# Mutating a minibinder against peptide-methionine (R)-S-oxide reductase

The target is a eukaryotic peptide-methionine (R)-S-oxide reductase.

Target sequence: MSVSVLSKGSVKKTDQEWKSLLSREEYRILREKGTERAGSGEYDKFYPKKGEGHFACRGCGNPLYSAAAKFNSGCGWPAFDKCYKGAVTTHVDNSFGMRRVEIVCGACGGHLGHVFEGERMTDTNERHCVNSVSIRFVKGVEPSGADEEKVTGY

Starting binder: QRERERQERLLREFQRLLDRHAAEVAAEEDPEARRRLRQKVFDFLQYVASHRALQGHFARFERDMRRRLR

Here is the predicted structure of the unmutated complex.
Amino acid sequence: MSVSVLSKGSVKKTDQEWKSLLSREEYRILREKGTERAGSGEYDKFYPKKGEGHFACRGCGNPLYSAAAKFNSGCGWPAFDKCYKGAVTTHVDNSFGMRRVEIVCGACGGHLGHVFEGERMTDTNERHCVNSVSIRFVKGVEPSGADEEKVTGY
Amino acid sequence: QRERERQERLLREFQRLLDRHAAEVAAEEDPEARRRLRQKVFDFLQYVASHRALQGHFARFERDMRRRLR
Repeated sequence: MSVSVLSKGSVKKTDQEWKSLLSREEYRILREKGTERAGSGEYDKFYPKKGEGHFACRGCGNPLYSAAAKFNSGCGWPAFDKCYKGAVTTHVDNSFGMRRVEIVCGACGGHLGHVFEGERMTDTNERHCVNSVSIRFVKGVEPSGADEEKVTGY
Repeated sequence: QRERERQERLLREFQRLLDRHAAEVAAEEDPEARRRLRQKVFDFLQYVASHRALQGHFARFERDMRRRLR
């Protein structure tokens, strides 16, 4: 069965629809921009090999990250250094009086976490610091022909 | 050495922001709204833990906020 990255903005649901589909914690993180506790997430210590699958948005199923994009940041959250082309959108988040760069699912707007640049941990020089609750590993399937990209560096 | 000065400035900035938001929680009279504000402070602490320059200070910040925001 083939999968492909969904068009930006293509998944639209009401708050009530999201509440019926998501657990309380999933809703808090994906729709209310919460953050899971460090080290608590299912995918924190999970390192699949290339070809074993991909990570999709927990809310809408949009493919987001390849298995190969995951690396060990040592920070207590899943970390990725690139995403599928068009899959992840960024915007500035000043909600606590501090400038952060939020990353969201490009299809449904679900909150993923934040992206850091300049840490030089991998060749892309960016780290998508992602809540495990925001993603789901899909075994044995990868998006056909999907290029990968950075979201920083403007 | 230069990195330490930058980290110290970031640490003071984070502490100042935490103190401001903790005061907002303490001042909120509606229990539901206070609970939401409190959760936002703990979510922000997780972001501080994800910041590689500051993650070594997370346990101290968390303990302090748990005491202050009971």

Every structure and binding outcome here is a computed prediction, with no experimental measurement behind it.

## 1. Positions 47 and 58

The first mutant changes the binder's tyrosine 47 to tryptophan in helix 2 and phenylalanine 58 to arginine in helix 3. It outperforms the starting design in silico.

Trp47 keeps tyrosine's contacts with target Arg100, His114 and Phe116, and its larger ring also reaches Met98. Arg58 rests against target Cys75, whereas phenylalanine had no lasting partner. Either mutation could explain the gain, and both enter the running best.

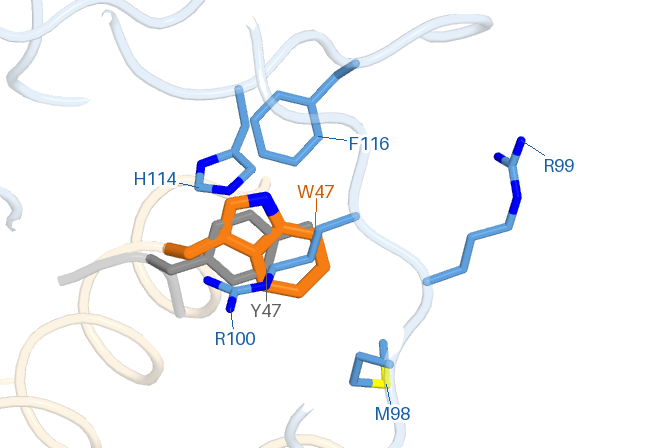
Tyrosine 47 to tryptophan, with the old side chain gray, the new one orange, and target Met98, Arg100, His114 and Phe116 blue. Throughout, dashed lines are the polar contacts of just the one model drawn; the text goes by what most predictions agree on, which may be fewer bonds.

## 2. Position 39

Glutamine 39 to arginine, in helix 2, is predicted to be helpful.

Glutamine only grazed target Arg28. Arginine puts a like charge beside it, and binder Asp43 loses its salt bridge there, so the local chemistry does not explain the gain. Binder Lys40 and Val48 now meet target Phe96 and Met98 respectively, which may compensate. Arg39 is carried forward.

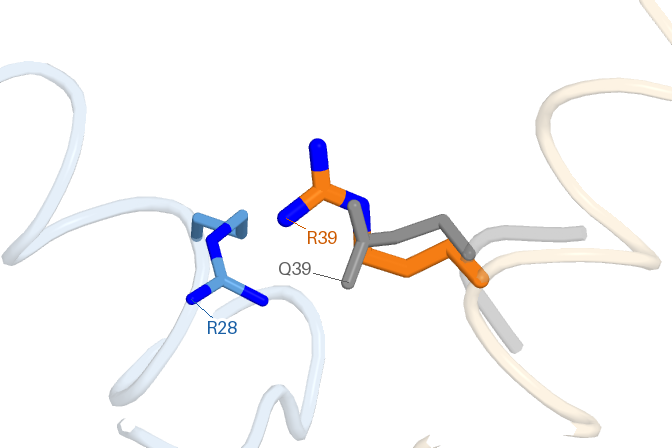
Glutamine 39 to arginine, near target Arg28.

## 3. Positions 41 and 51

Valine 41 to tryptophan in helix 2 is paired with histidine 51 to tyrosine in the following loop. Predicted binding is greatly reduced.

Val41 sat against target Phe96, but tryptophan finds no stable contact. Tyr51 meets target Phe116 as histidine did. Binder Phe44 and Val48 also leave target Met98, suggesting that the added bulk unsettles the fit. Neither mutation is kept.

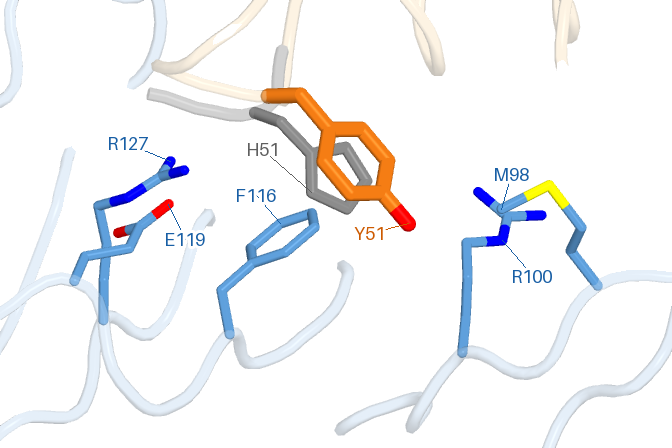
Histidine 51 to tyrosine, with target Phe116, Glu119 and Arg127.

## 4. Positions 17 and 48

With leucine 17 to tyrosine in helix 1 and valine 48 to alanine in helix 2, the mutant comes out far behind the running best in the prediction.

Both original side chains touched target Met98. Tyr17 lies against Phe96 instead, and Ala48 makes no regular contact. Binder His21 also loses its hold on target Phe96. Thinner nonpolar cover around the methionine is a plausible cause, and the pair is dropped.

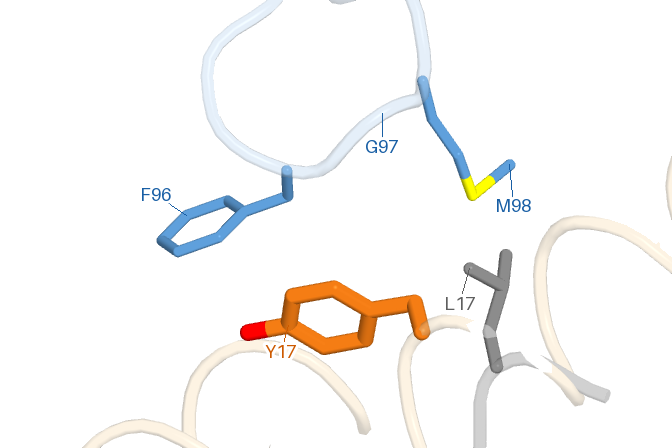
Leucine 17 to tyrosine, beside target Phe96, Gly97 and Met98.

## 5. Positions 50 and 58

Serine 50 to alanine, at the end of helix 2, accompanies arginine 58 to glutamine in helix 3. The result is a large predicted loss.

Ala50 preserves serine's contact with target Trp77 and its main-chain hydrogen bond to Arg127, and adds Phe116. The shorter Gln58, however, only brushes target Cys75, whose backbone arginine had hydrogen-bonded. That lost bond may matter, though the two effects cannot be separated. The running best stands.

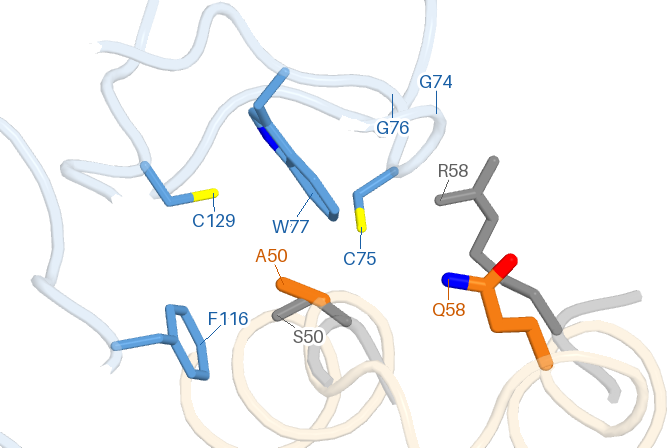
Serine 50 to alanine and arginine 58 to glutamine, with target Cys75, Trp77 and Phe116.

## 6. Positions 44 and 51

This mutant takes phenylalanine 44 to leucine in helix 2 and histidine 51 to leucine in the loop. It underperforms badly in silico.

Phe44 spanned target Phe96, Met98 and Arg100, while leucine reaches only Phe96. Leu51 retains the contact with target Phe116. The broad ring at 44 seems the likelier loss, since it covers surface that a smaller aliphatic group cannot. Both mutations are discarded.

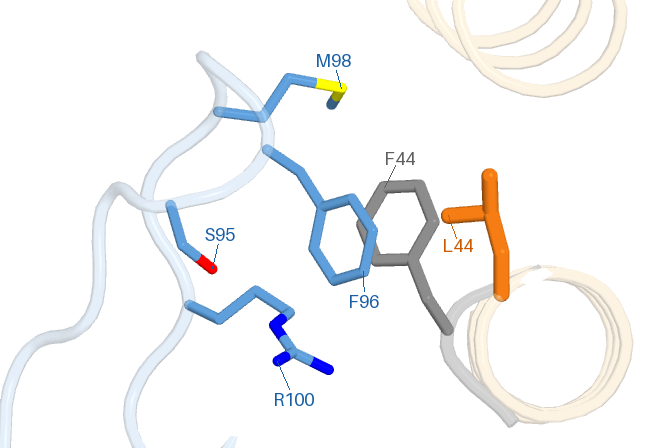
Phenylalanine 44 to leucine, facing target Phe96, Met98 and Arg100.

## 7. Positions 52 and 58

Arginine 52 to isoleucine in the loop, combined with arginine 58 to glutamine, is predicted to be very harmful.

No reliable bound arrangement emerges, so the new contacts are unknown. Arg52 had lain along target Glu119 and Met121, hydrogen-bonding to the Glu119 backbone, and Arg58 had bonded to the Cys75 backbone. Replacing both long, polar side chains may remove two anchors at once. The arginines stay.

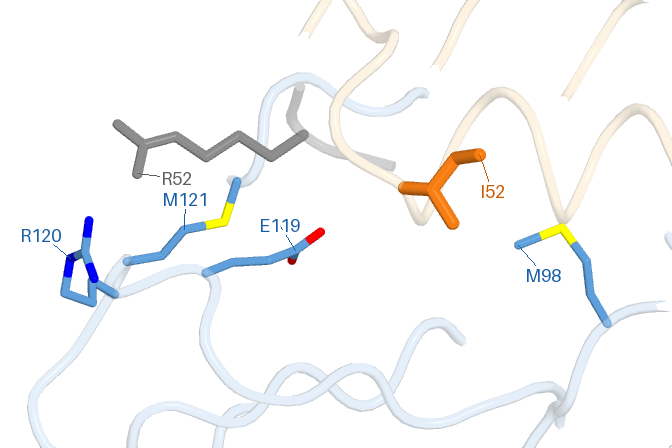
Arginine 52 to isoleucine, overlaid on the earlier design's pose near target Glu119 and Met121.

## 8. Position 47

After tryptophan 47 to glutamate, predicted binding is reduced.

Glutamate looks well matched, forming a salt bridge with target Arg100 and a hydrogen bond with His114 while still touching Phe116. Yet it gives up Met98, and binder Ser50 loses its bond to target Arg127. Broad aromatic packing appears more valuable here than charge pairing, and Trp47 remains.

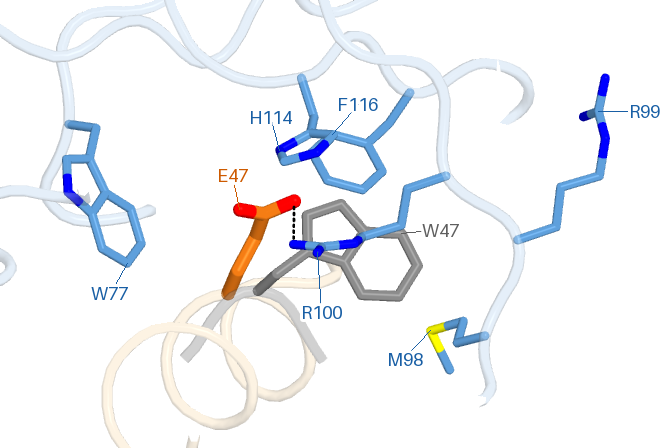
Tryptophan 47 to glutamate, among target Met98, Arg100, His114 and Phe116.

## 9. Positions 39 and 66

Next come arginine 39 to lysine in helix 2 and arginine 66 to asparagine in helix 3. Together they give a steep predicted loss.

The arginines sat near like charges, target Arg28 and Arg37 respectively. Lys39 now just skims target Glu32, and Asn66 just skims Arg37. Any relief from repulsion may be outweighed by losses elsewhere, including binder Gln46 against target Trp77 and binder Val48 against target Met98. Neither change is adopted.

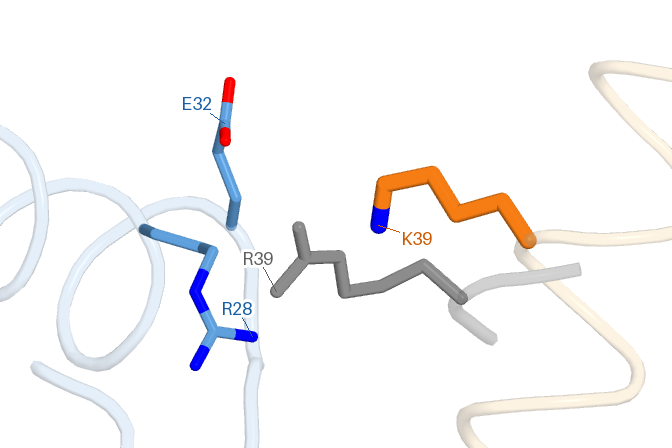
Arginine 39 to lysine, near target Arg28 and Glu32.

## 10. Position 66

Arginine 66 to tyrosine comes out behind in the prediction.

Tyrosine replaces the like-charge encounter with packing and a hydrogen bond to target Arg37. However, the binder again loses the contacts of Gln46 and Val48, along with His21's hydrogen bond to the target's Phe96 backbone. A better local match may come at the expense of the wider fit. Arg66 is retained.

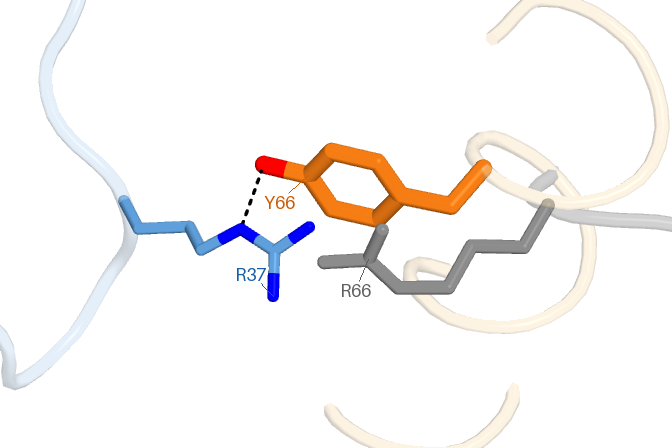
Arginine 66 to tyrosine, beside target Arg37.

## 11. Positions 16 and 48

The mutant carrying arginine 16 to glycine in helix 1 and valine 48 to isoleucine in helix 2 underperforms in silico.

Arg16 had only a marginal contact with target Gly97, which glycine lacks, and Ile48 meets target Met98 as valine did. These contacts explain little, although glycine's flexibility could weaken the helix. The running best is unchanged.

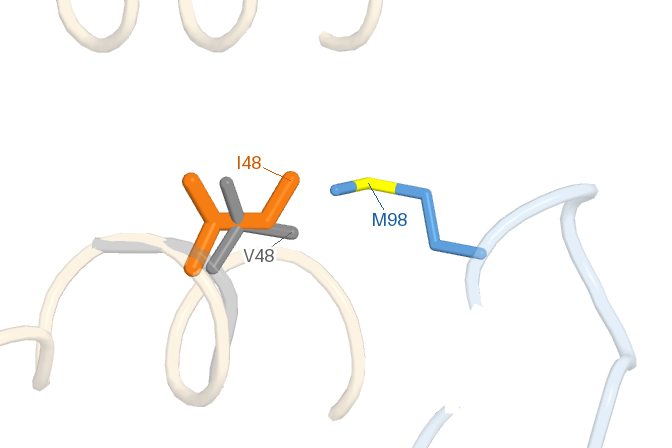
Valine 48 to isoleucine, against target Met98.

## 12. Positions 39 and 44

Arginine 39 to tyrosine joins phenylalanine 44 to leucine, both in helix 2. Predicted binding is sharply reduced.

Tyr39 lies against target Arg28 without the charge repulsion, but Leu44 again keeps Phe96 while missing Met98 and Arg100. The repeated pattern points toward a need for the ring at 44, although leucine is never tested alone. The pair is set aside.

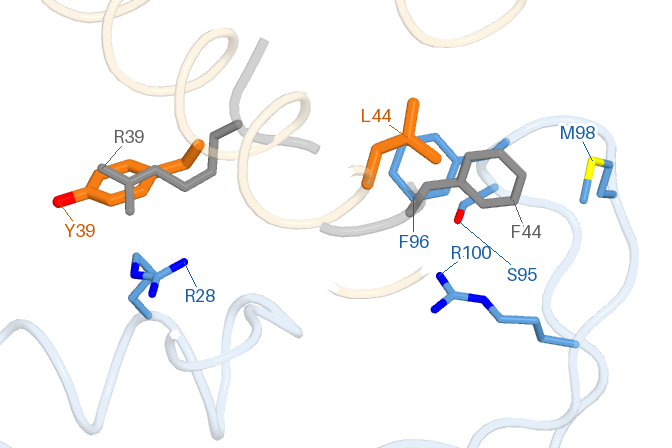
Arginine 39 to tyrosine and phenylalanine 44 to leucine, with target Arg28, Phe96, Met98 and Arg100.

## 13. Positions 21 and 47

Histidine 21 to tyrosine in helix 1, together with tryptophan 47 to tyrosine, is predicted to be strongly harmful.

Both tyrosines keep their predecessors' partners: target Phe96 for position 21, and Met98, Arg100, His114 and Phe116 for position 47. Binder Leu17 and Val41 do lose target Met98 and Phe96 respectively, but the contacts hardly account for so large a drop. His21 and Trp47 stay.

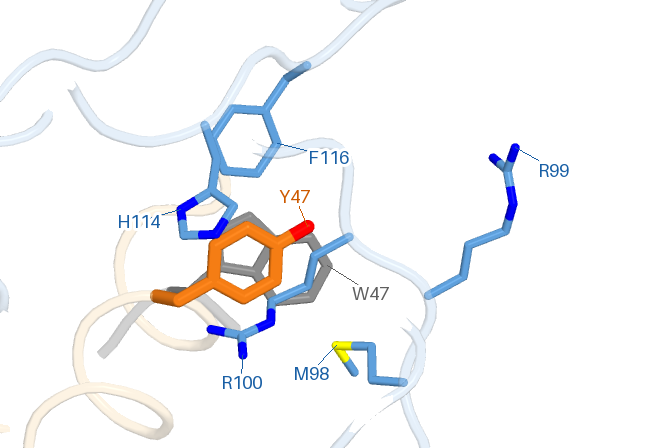
Tryptophan 47 to tyrosine, with target Met98, Arg100, His114 and Phe116.

## 14. Positions 51 and 55

Two loop mutations, histidine 51 to proline and glutamine 55 to glutamate, produce a predicted loss.

The binder shifts on the target. Position 51 moves from target Phe116 to Gly74 and Cys75, while Glu55 lacks glutamine's contact with Cys75. Binder Trp47 trades target Met98 and Arg100 for Thr35 and Trp77. Proline's rigid backbone may redirect the loop and force this move. Neither mutation is carried forward.

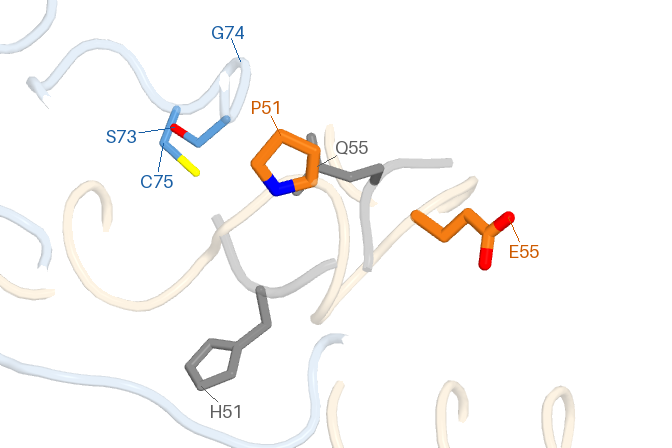
Histidine 51 to proline and glutamine 55 to glutamate, with the old binder overlaid on the new pose near target Ser73, Gly74 and Cys75.

## 15. Position 50

Serine 50 to aspartate falls far behind in the prediction.

The model yields no dependable pose. Serine nestled against target Trp77, and alanine could occupy the same spot. A larger, charged carboxylate probably costs too much to bury against that ring. Ser50 is kept.

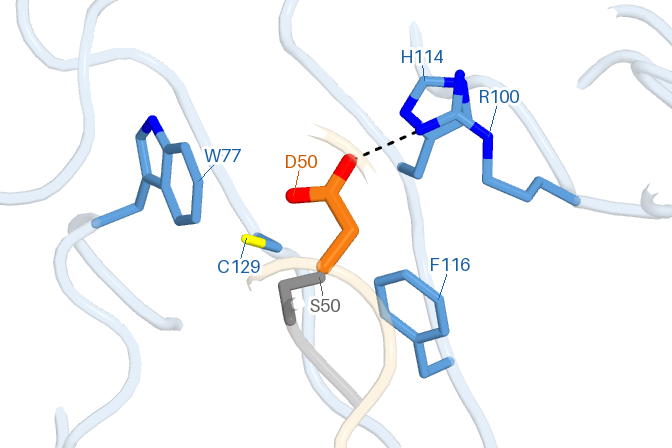
Serine 50 to aspartate, near target Trp77, His114 and Phe116.

## 16. Positions 61 and 64

With phenylalanine 61 to leucine and aspartate 64 to glutamate, both in helix 3, predicted binding is improved.

Neither position consistently touches the target, before or after. Binder Arg58 moves its hydrogen bond from the backbone of target Cys75 to that of Gly74, and binder Gln55 leaves Cys75. The benefit is probably indirect, since leucine and glutamate both favor helices more than the residues they replace. Both join the running best.

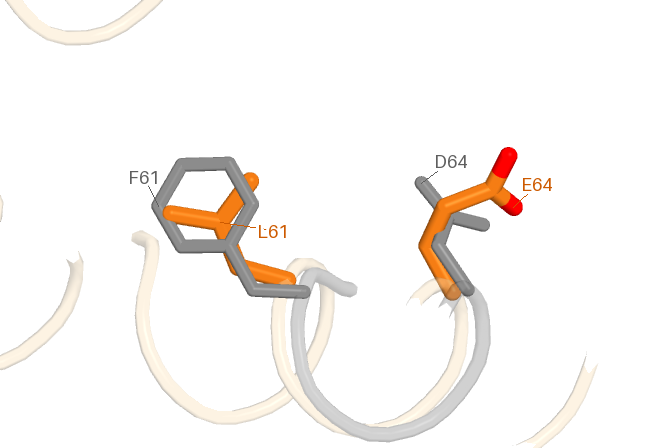
Phenylalanine 61 to leucine and aspartate 64 to glutamate, with no target residue near enough to show.

## What this target wants from a binder

Mutant 16 is the best overall, carrying Arg39, Trp47, Arg58, Leu61 and Glu64. It far outperforms the starting design in silico, and its interface is predicted with confidence.

Final binder: QRERERQERLLREFQRLLDRHAAEVAAEEDPEARRRLRRKVFDFLQWVASHRALQGHRARLEREMRRRLR

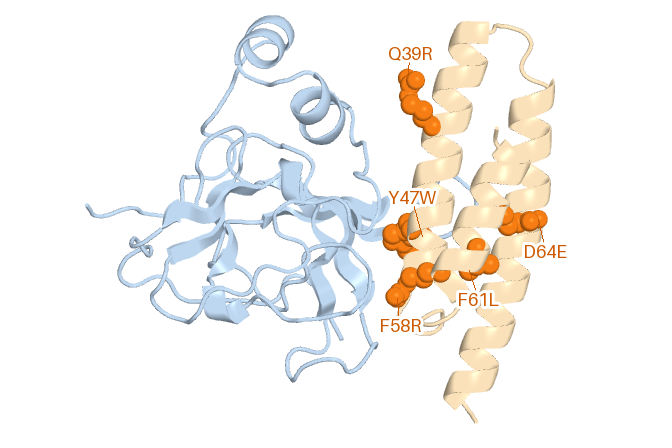
The final complex, with the target pale blue, the binder pale orange and the side chains that differ from the start as orange spheres.

The predictions favor broad aromatic side chains on binder helix 2: Phe44 across target Phe96, Met98 and Arg100, and Trp47 across Met98, Arg100, His114 and Phe116. Around them, aliphatic Leu17 and Val48 cover target Met98, Val41 meets Phe96, and His21 hydrogen-bonds to the Phe96 backbone.

They also favor a small, uncharged residue at binder position 50 against target Trp77, histidine at 51 against Phe116, and long, polar arginines at 52 and 58 beside Glu119 and the Gly74–Cys75 loop. Much of this evidence comes from paired mutations, so individual preferences remain tentative.

The modelled results argue against charge at binder positions 47 and 50, a smaller side chain at 44, great bulk at 41 and proline at 51. They also caution against replacing Arg39 or Arg66 merely because each sits near a target arginine, since every such mutant is predicted to bind less well.